Engineer: The target is a bacterial thioredoxin domain-containing protein: MTGAALYWVSPFPTEDSDVKRYEDPGPTRDEVDAWPGPAVLEFGADWCGHCQGAQPAIAAALEAAPGVRHVKVADGKGKSLGRSFTVKLWPTLIFLRDGKEVARAVRPGDEAEVRRGLDAVTGGA

The starting design is an 86-residue minibinder: DPEDELPSDAQMALLRSIAIKIAEWVRENAGDSIDADAVAARILRKLRDNREKLSFRQLYAIVQEEMDKAIAEIWANEDADLAAAQ

Here is the predicted structure of the unmutated complex.
């Protein structure tokens, strides 16, 4: 079916089971504050091109950190979790240790930037 | 490689659907402070005017730039409202 591939079919989330959707609603701030151990909150939207472009780097970094909780959360003016972290650009990754932010990556440019945040929540060893 | 060619009909439909989602998000997040229909119309007009001139990649970038502008305006309005309340 090589001829049928002339149409570019977007890898946008509706067709790709490997890409998590941004949860709407996401967890409450109280729930996040109570999370034990290392976590990352990723704020954005499924239709956001910057978010889609960052997914390979984020996925690669997280493959090397399997013990880290990863939650993708839809963001917007009326969505309190992203507002509570003052998220302005998508994607923004908030790296948490025991519910406390220790680092963030705003529109990470490569896997190394994401990995530095993951190292901050896993002890960097 | 296909992204550096003129857009297919399927690719144009995708770009238009993203424009609609941007407008829907603006409507939900800006209320009356930003005209969501105008945002959609502006993006759709740029797509129409450039579909025979620009690659899919270039058109996709135009849509993302318009998304960034709309989102930045929403946050700027929020910041202005917070400043005025102080």
């Amino acid at each position: 079916m090589t001829g049928a591939a002339l149409y570019w079919v977007s890898p946008f989330p509706t067709e790709d089971s490997d890409v998590k959707r941004y949860e709407d609603p996401g967890p409450t701030r109280d729930e996040v504050d109570a999370w034990p151990g290392p976590a990352v909150l990723e704020f954005g939207a499924d239709w956001c091109g910057h978010c889609q472009g960052a997914q390979p780097a984020i996925a690669a970094a997280l493959e090397a950190a399997p013990g880290v909780r990863h939650v993708k959360v839809a963001d917007g003016k009326g969505k309190s979790l992203g507002r509570s972290f003052t998220v302005k650009l998508w994607p923004t990754l908030i790296f948490l240790r025991d519910g406390k932010e220790v680092a963030r990556a705003v529109r990470p440019g490569d896997e190394a930037e994401v990995r530095r945040g993951l190292d901050a929540v896993t002890g960097g060893a | 490689d296909p992204e550096d060619e003129l857009p297919s009909d399927a690719q144009m439909a995708l770009l238009r659907s993203i424009a609609i989602k941007i407008a829907e998000w603006v409507r939900e997040n800006a209320g009356d402070s930003i005209d969501a229909d105008a945002v959609a119309a502006r993006i759709l007009r740029k797509l129409r005017d450039n579909r025979e001139k620009l690659s899919f990649r270039q058109l996709y970038a135009i849509v993302q730039e318009e998304m960034d502008k709309a989102i930045a305006e929403i946050w700027a309005n929020e910041d202005a409202d917070l400043a005025a309340a102080q």

How does it sit on the target?

Analyst: All structures and binding outcomes here are computed, not measured. The binder presents its first and third helices. On the first, Leu14 and Ile18 meet the target's loop around Trp8 and Phe12, while Lys21, Ile22 and Trp25 gather around target Trp47. Trp25 also touches target Gly76 and Trp90 and hydrogen-bonds to the backbone of target Asp75, and Asn29 bonds to that of target Lys77.

On the third helix, Tyr60, Gln64, Met67 and Asp68 follow the target's stretch from Trp47 to Gln52. Ile71, Ile74 and Trp75 cover the area around target Lys77, Lys88 and Trp90, and Glu78 and Asp79 form salt bridges with target Arg83 and Lys88, respectively.

Engineer: Taking that as the incumbent, what is the expected affinity change for the E3G/Y60M variant?

Analyst: None to speak of. Binder position 3 lies in a loop, with no lasting target contact either way. Tyr60 rests on target Gly49 and hydrogen-bonds to target Gln52, whereas Met60 settles against nothing here. The substitutions come together, so their separate effects are unknown, and neither is kept.

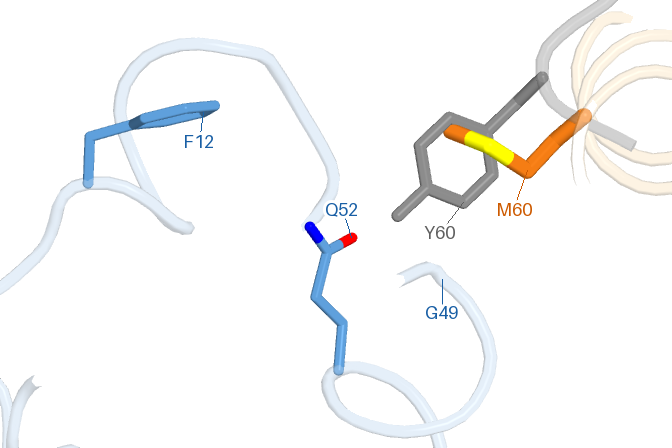
Y60M near target Phe12, Gly49 and Gln52, with the old side chain gray, the new one orange and target residues blue. Throughout, dashed lines are the polar contacts of just the one model drawn; the text follows the consensus of the predictions, so the two can differ.

Engineer: In which direction does W75E push binding?

Analyst: Sharply downward, by prediction. The binder's Trp75 lies against target Gly76, Lys77, Arg83 and Lys88, and hydrogen-bonds to the Lys88 backbone. With glutamate, the binder cannot be placed reliably. An acid might seem suited to those basic neighbours, but their long side chains probably favor a broad ring to lie against. Trp75 stays.

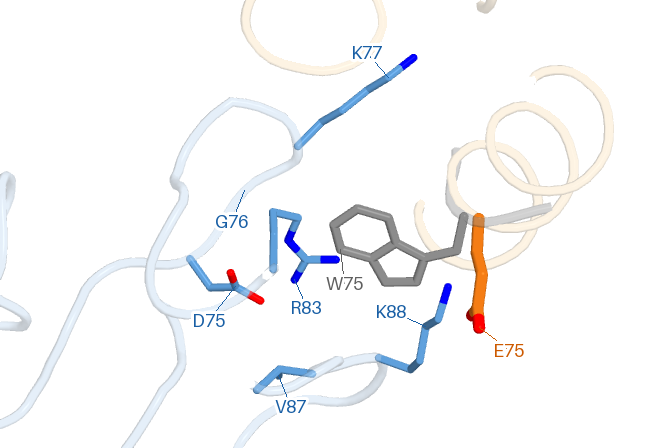
W75E laid onto the earlier design's pose, with target Gly76, Lys77, Arg83 and Lys88.

Engineer: Is binding to the target enhanced by the Q64N variant?

Analyst: Yes, predicted binding is greatly enhanced. Gln64, on the third helix, touches target Gly49 and hydrogen-bonds to its backbone. Asn64 lacks that bond in this model but sits against both Gly49 and neighbouring His50. Shorter by a methylene, it may fit better where the helix passes close to the target. This variant becomes the incumbent.

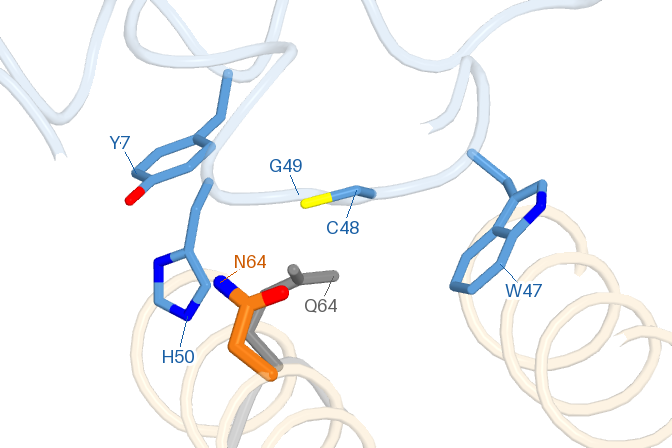
Q64N beside target Trp47, Cys48, Gly49 and His50.

Engineer: Is D68Q likely to strengthen binding?

Analyst: No, it is predicted to weaken it. Asp68, a turn further along, hydrogen-bonds to target His50 and forms a salt bridge with target Arg107. Gln68 touches the target's His50, Leu89 and Arg107 and bonds to its Trp90 backbone, but the salt bridge goes, as does binder Trp75's bond to target Lys88. The new contacts seem not to repay the lost charge pairing, so Asp68 remains.

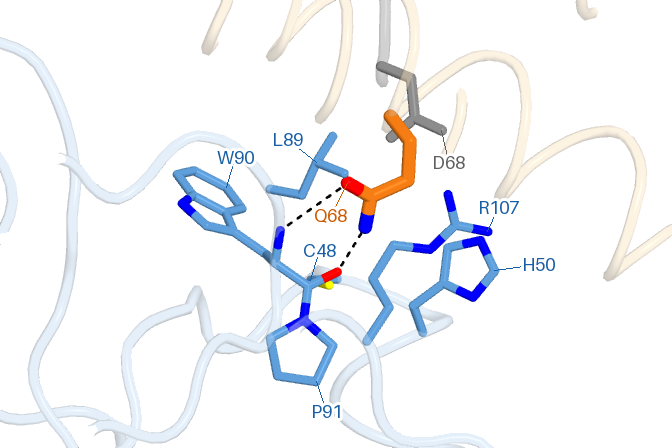
D68Q among target His50, Leu89, Trp90 and Arg107.

Engineer: Is the D1S/I18N variant a weaker or stronger partner for the target?

Analyst: Stronger, the predictions suggest. Ile18, on the first helix, only grazes target Trp47 in the incumbent. Asn18 rests against that ring and hydrogen-bonds to target Gln52, while binder Tyr60 gains a bond to the backbone of target Gly49. Binder position 1 holds no stable contact in either form, so Asn18 is the likelier contributor, though it isn't isolated here. Both substitutions carry forward.

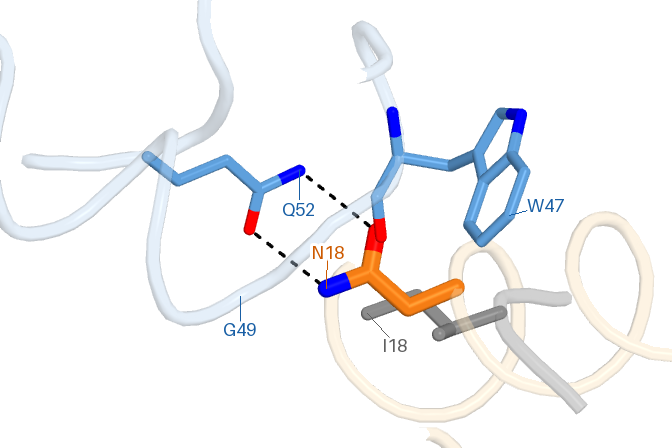
I18N with target Trp47, Gly49 and Gln52.

Engineer: What affinity change is expected for L14Y?

Analyst: Hardly any. Leu14, early in the first helix, now just brushes target Trp8 and Gln52. Tyrosine spreads over target Pro11, Phe12, Pro13 and Gln52, hydrogen-bonding to the Pro11 backbone and to Gln52. The contacts don't explain why all this earns nothing, and Leu14 stays.

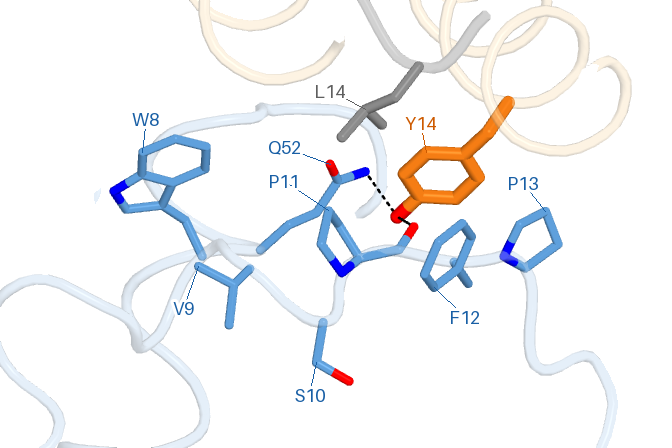
L14Y beside target Pro11, Phe12, Pro13 and Gln52.

Engineer: Which way does K21A push binding?

Analyst: Nowhere; computed binding stays put. Lys21, on the first helix, leans on target Trp47, and alanine still reaches that ring, while binder Leu14 picks up target Phe12. Lysine's length and charge appear dispensable, but the incumbent stands.

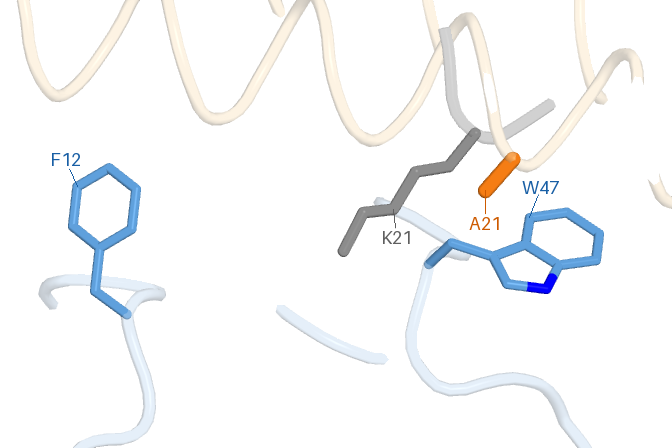
K21A with target Phe12 and Trp47.

Engineer: Does N18Q enhance binding?

Analyst: No, predicted binding is diminished. Binder Asn18 lies against target Trp47 and bonds to target Gln52. Glutamine exchanges both for a hydrogen bond to the Trp47 backbone. The amide is the same, so the extra length probably carries it out of position. Asn18 is retained.

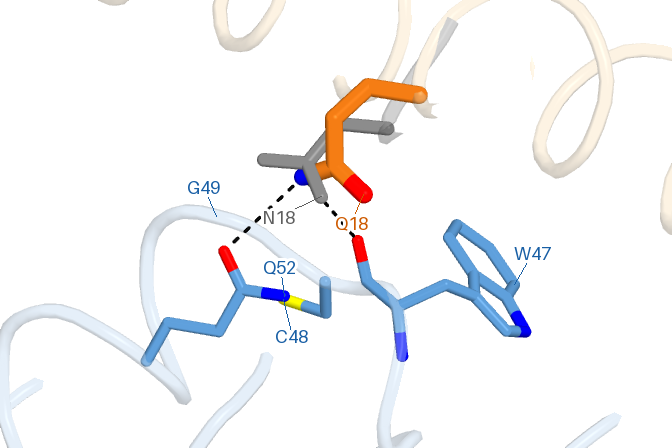
N18Q near target Trp47, Cys48, Gly49 and Gln52.

Engineer: Is D81E likely to strengthen binding?

Analyst: No, it is modelled as neutral. Asp81, late in the third helix, scarcely reaches target Lys77, and the longer glutamate forms a salt bridge with it. At the interface's edge, water may compete well enough to cancel the benefit. The substitution isn't kept.

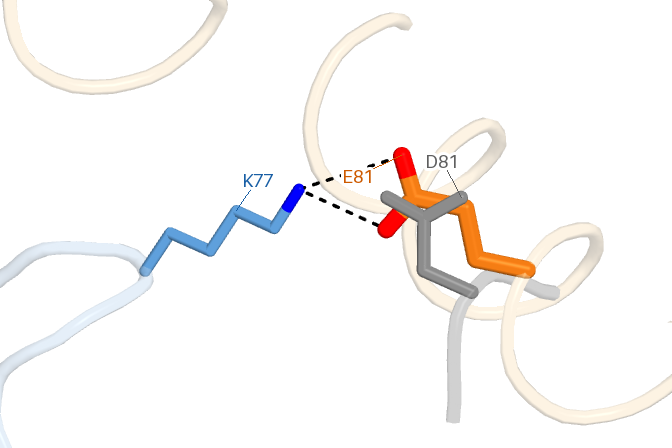
D81E and target Lys77.

Engineer: Does Y60M, on its own this time, make a weaker or stronger partner?

Analyst: A stronger one, by prediction. Binder Tyr60 hydrogen-bonds to target Gln52 and the backbone of target Gly49. Methionine gives up both bonds but stays against Gly49, a contact it lacks in the neutral E3G/Y60M variant. Perhaps Asn64 and Asn18 now let a flexible, nonpolar side chain settle there, though E3G clouds the comparison. Met60 joins the incumbent.

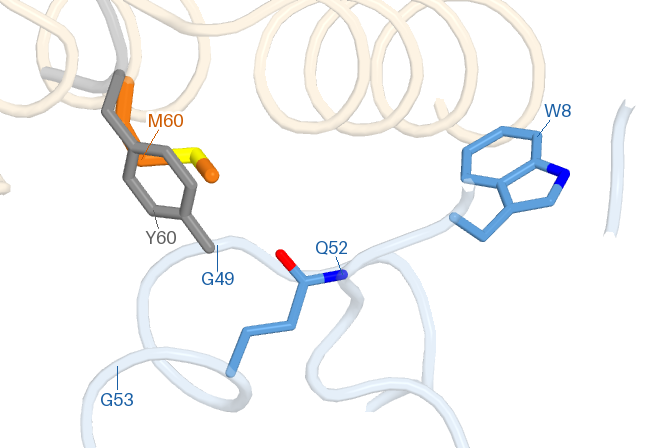
Y60M with target Trp8, Gly49, Gln52 and Gly53.

Engineer: What is the expected affinity change for N29Y?

Analyst: A large decrease. On the first helix, the Asn29 side chain hydrogen-bonds to the backbone of target Lys77. Tyr29 still touches Lys77 but bonds through its own backbone instead. Binder Trp25 loses its hold on target Asp75 and Gly76, while binder Leu14 gains target Gln52. The bulky ring may fit poorly against this target loop, although the contact changes alone don't account for so large a drop. Asn29 stays.

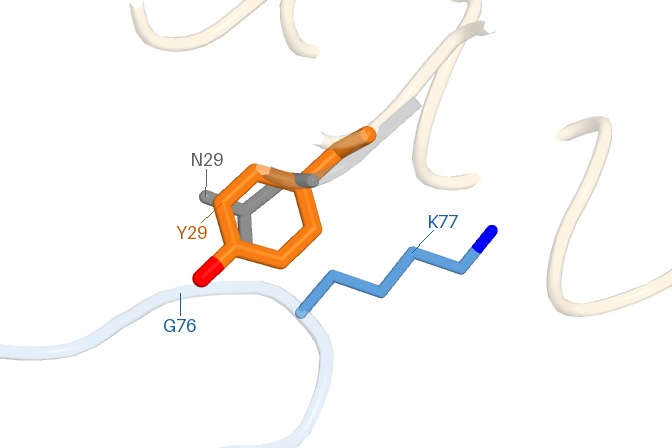
N29Y beside target Gly76 and Lys77.

Engineer: In which direction does E73K/W75F push binding?

Analyst: Neither way, as modelled. Binder position 73, on the third helix, has no persistent target contact with either charge. Phe75 keeps tryptophan's contacts with target Gly76, Arg83 and Lys88 and adds target Trp90, but its ring cannot bond to the Lys88 backbone. Binder Trp25 lets go of target Asp75 and Gly76, and binder Asn29 now bonds to target Lys77 through its own backbone. A smaller aromatic ring seems sufficient, but neither substitution is adopted.

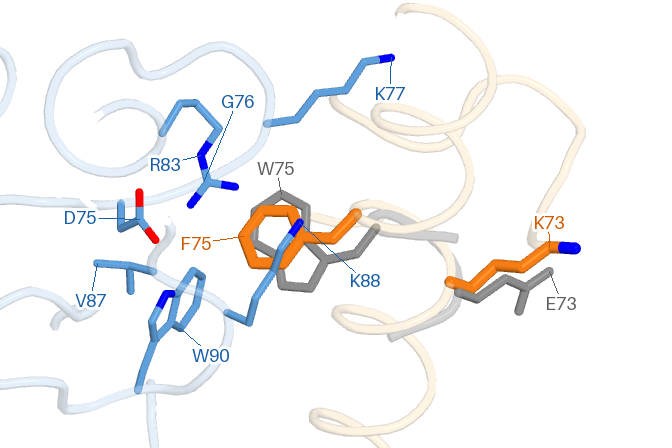
W75F, from the E73K/W75F variant, with target Gly76, Arg83, Lys88 and Trp90.

Engineer: With Met60 in place, is binding enhanced by D81E?

Analyst: No, the prediction is essentially unaltered. Glutamate again turns a glancing contact with target Lys77 into a salt bridge. Getting the same result in both backgrounds suggests this pairing is worth little, and the binder keeps Asp81.

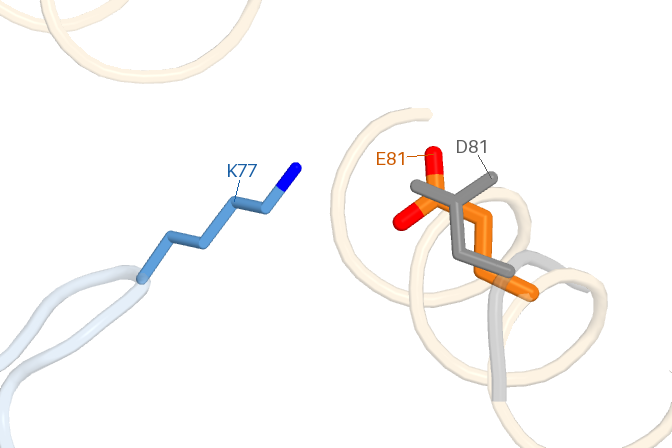
D81E next to target Lys77.

Engineer: Is A10E likely to strengthen binding?

Analyst: No, it is expected to be neutral. Ala10, on the binder's first helix, has no regular partner on the target. Glutamate reaches target Trp8, while binder Leu14 loses target Pro11. That may simply trade one peripheral contact for another, and Ala10 remains.

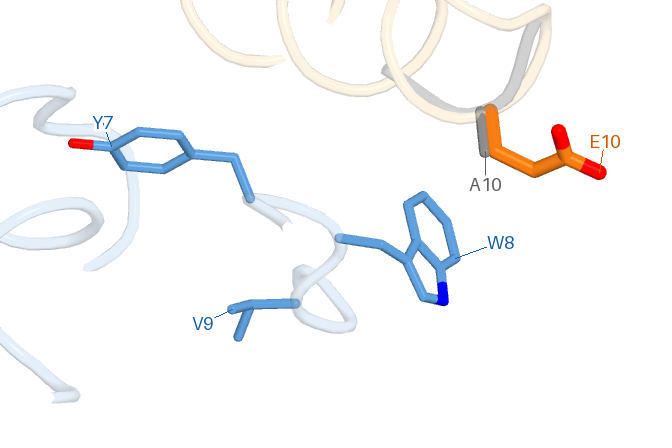
A10E near target Tyr7, Trp8 and Val9.

Engineer: Is the K21E variant a weaker or stronger partner?

Analyst: Apparently neither, going by the predictions. Glutamate lies against target Trp47 as lysine does. Tolerance of a reversed charge suggests that the contact depends on the carbons near the binder's backbone. The incumbent is unchanged.

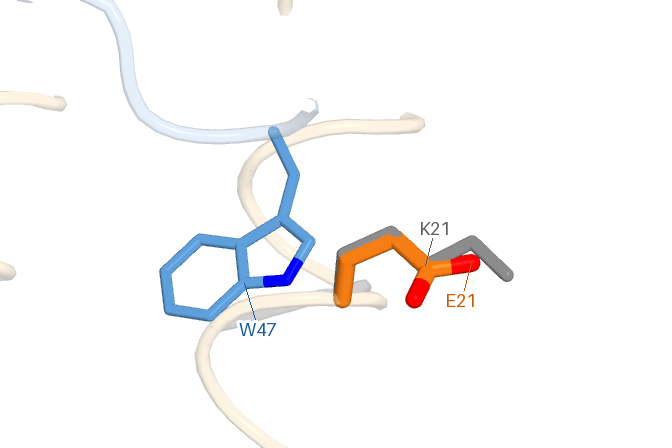
K21E beside target Trp47.

Engineer: What change in affinity is expected from M67Y?

Analyst: A steep decrease. Met67, on the third helix, nestles against target Trp47 and Cys48. Tyrosine keeps these and adds target His50 and Trp90, and binder Asp68 also comes to rest on His50. However, binder Leu14 loses target Pro11, and binder Trp25 loses its bond to target Asp75. A rigid ring probably crowds a central space that methionine can bend to fit, so touching more residues need not mean fitting better. Met67 stays.

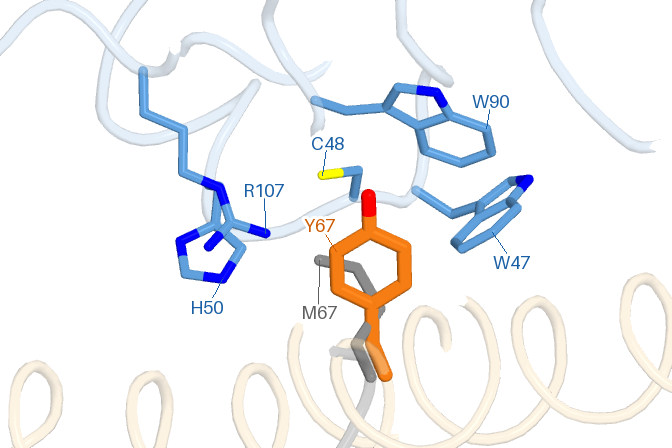
M67Y among target Trp47, Cys48, His50 and Trp90.

Engineer: Where does W75F alone push binding?

Analyst: Nowhere; predicted binding holds level. Phenylalanine covers target Gly76, Arg83 and Lys88 without the hydrogen bond to the Lys88 backbone. Set beside W75E, this suggests that the aromatic surface is what counts. Binder Leu14 and Trp25 suffer the same losses as in M67Y, so those losses alone are unlikely to explain that variant's fall. The incumbent keeps Trp75.

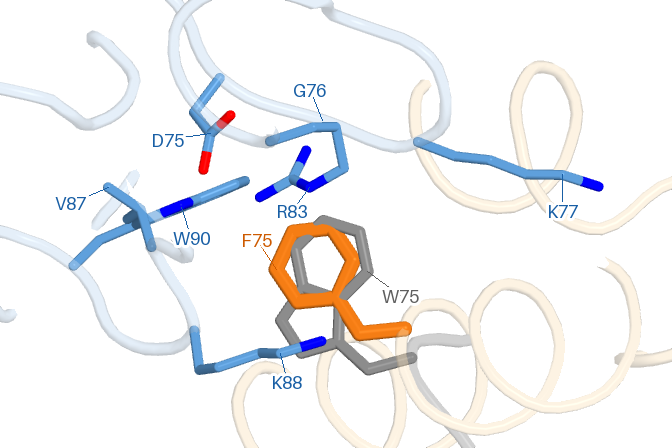
W75F with target Gly76, Lys77, Arg83 and Lys88.

Engineer: Is binding enhanced by K21H?

Analyst: No, it is computed to be much the same. Histidine takes over lysine's contact with target Trp47, and offering a ring to a ring brings no evident advantage. This binder position also accepts alanine and glutamate, so it looks permissive. Lys21 stays.

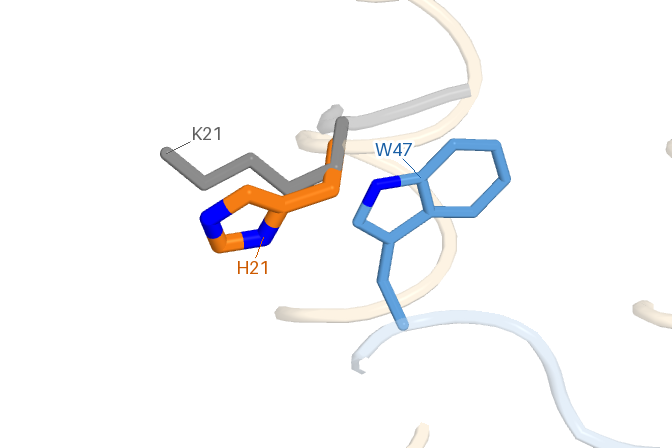
K21H next to target Trp47.

Engineer: Is W25S likely to strengthen binding?

Analyst: No, it is predicted to weaken it greatly. Trp25, on the first helix, spans target Trp47, Gly76 and Trp90 and bonds to the backbone of target Asp75. Serine retains only Trp47. Binder Asn29 switches to bonding target Lys77 through its own backbone, and binder Met67 gains target His50. Removing the large ring probably leaves a gap beside the target's tryptophans, and the substitution is dropped.

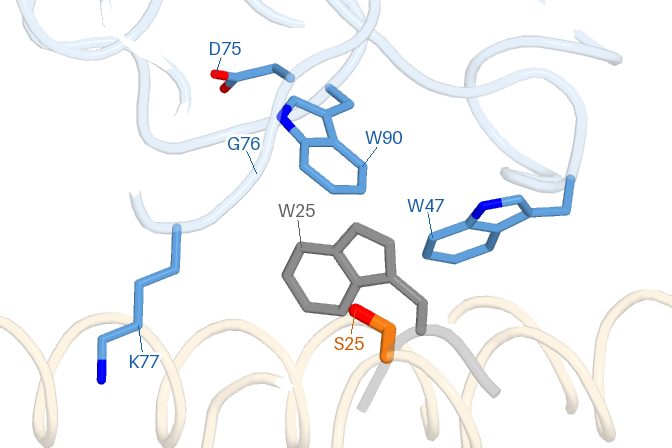
W25S with target Trp47, Asp75, Gly76 and Trp90.

Engineer: Which design comes out best overall?

Analyst: The one carrying D1S/I18N/Y60M/Q64N: SPEDELPSDAQMALLRSNAIKIAEWVRENAGDSIDADAVAARILRKLRDNREKLSFRQLMAIVNEEMDKAIAEIWANEDADLAAAQ

It is predicted to bind far better than the starting design, and its interface is modelled with confidence.

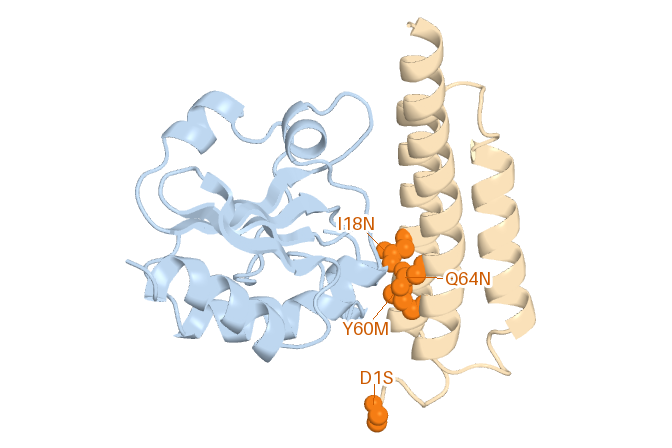
The whole final complex, with the target pale blue, the binder pale orange and the side chains that differ from the start as orange spheres.

Engineer: So what does this target want from a binder?

Analyst: Along the target's Trp47 to Gln52 stretch, the predictions favor compact or flexible binder side chains: asparagine over glutamine at 18 and 64, methionine at 67, and methionine at 60 with those asparagines in place. They favor aspartate at 68, facing target His50 and Arg107, and asparagine at 29, against the backbone of target Lys77. Aromatic bulk belongs at binder position 25, where tryptophan spans target Trp47 and Trp90, and at 75, where either tryptophan or phenylalanine covers target Gly76, Arg83 and Lys88.

The predictions argue against replacing those rings with smaller polar or acidic residues, putting tyrosine at 29 or 67, or exchanging the acid at 68 for glutamine. Binder position 21 tolerates varied chemistry, and the extra contacts seen at 10, 14 and 81 bring no predicted gain.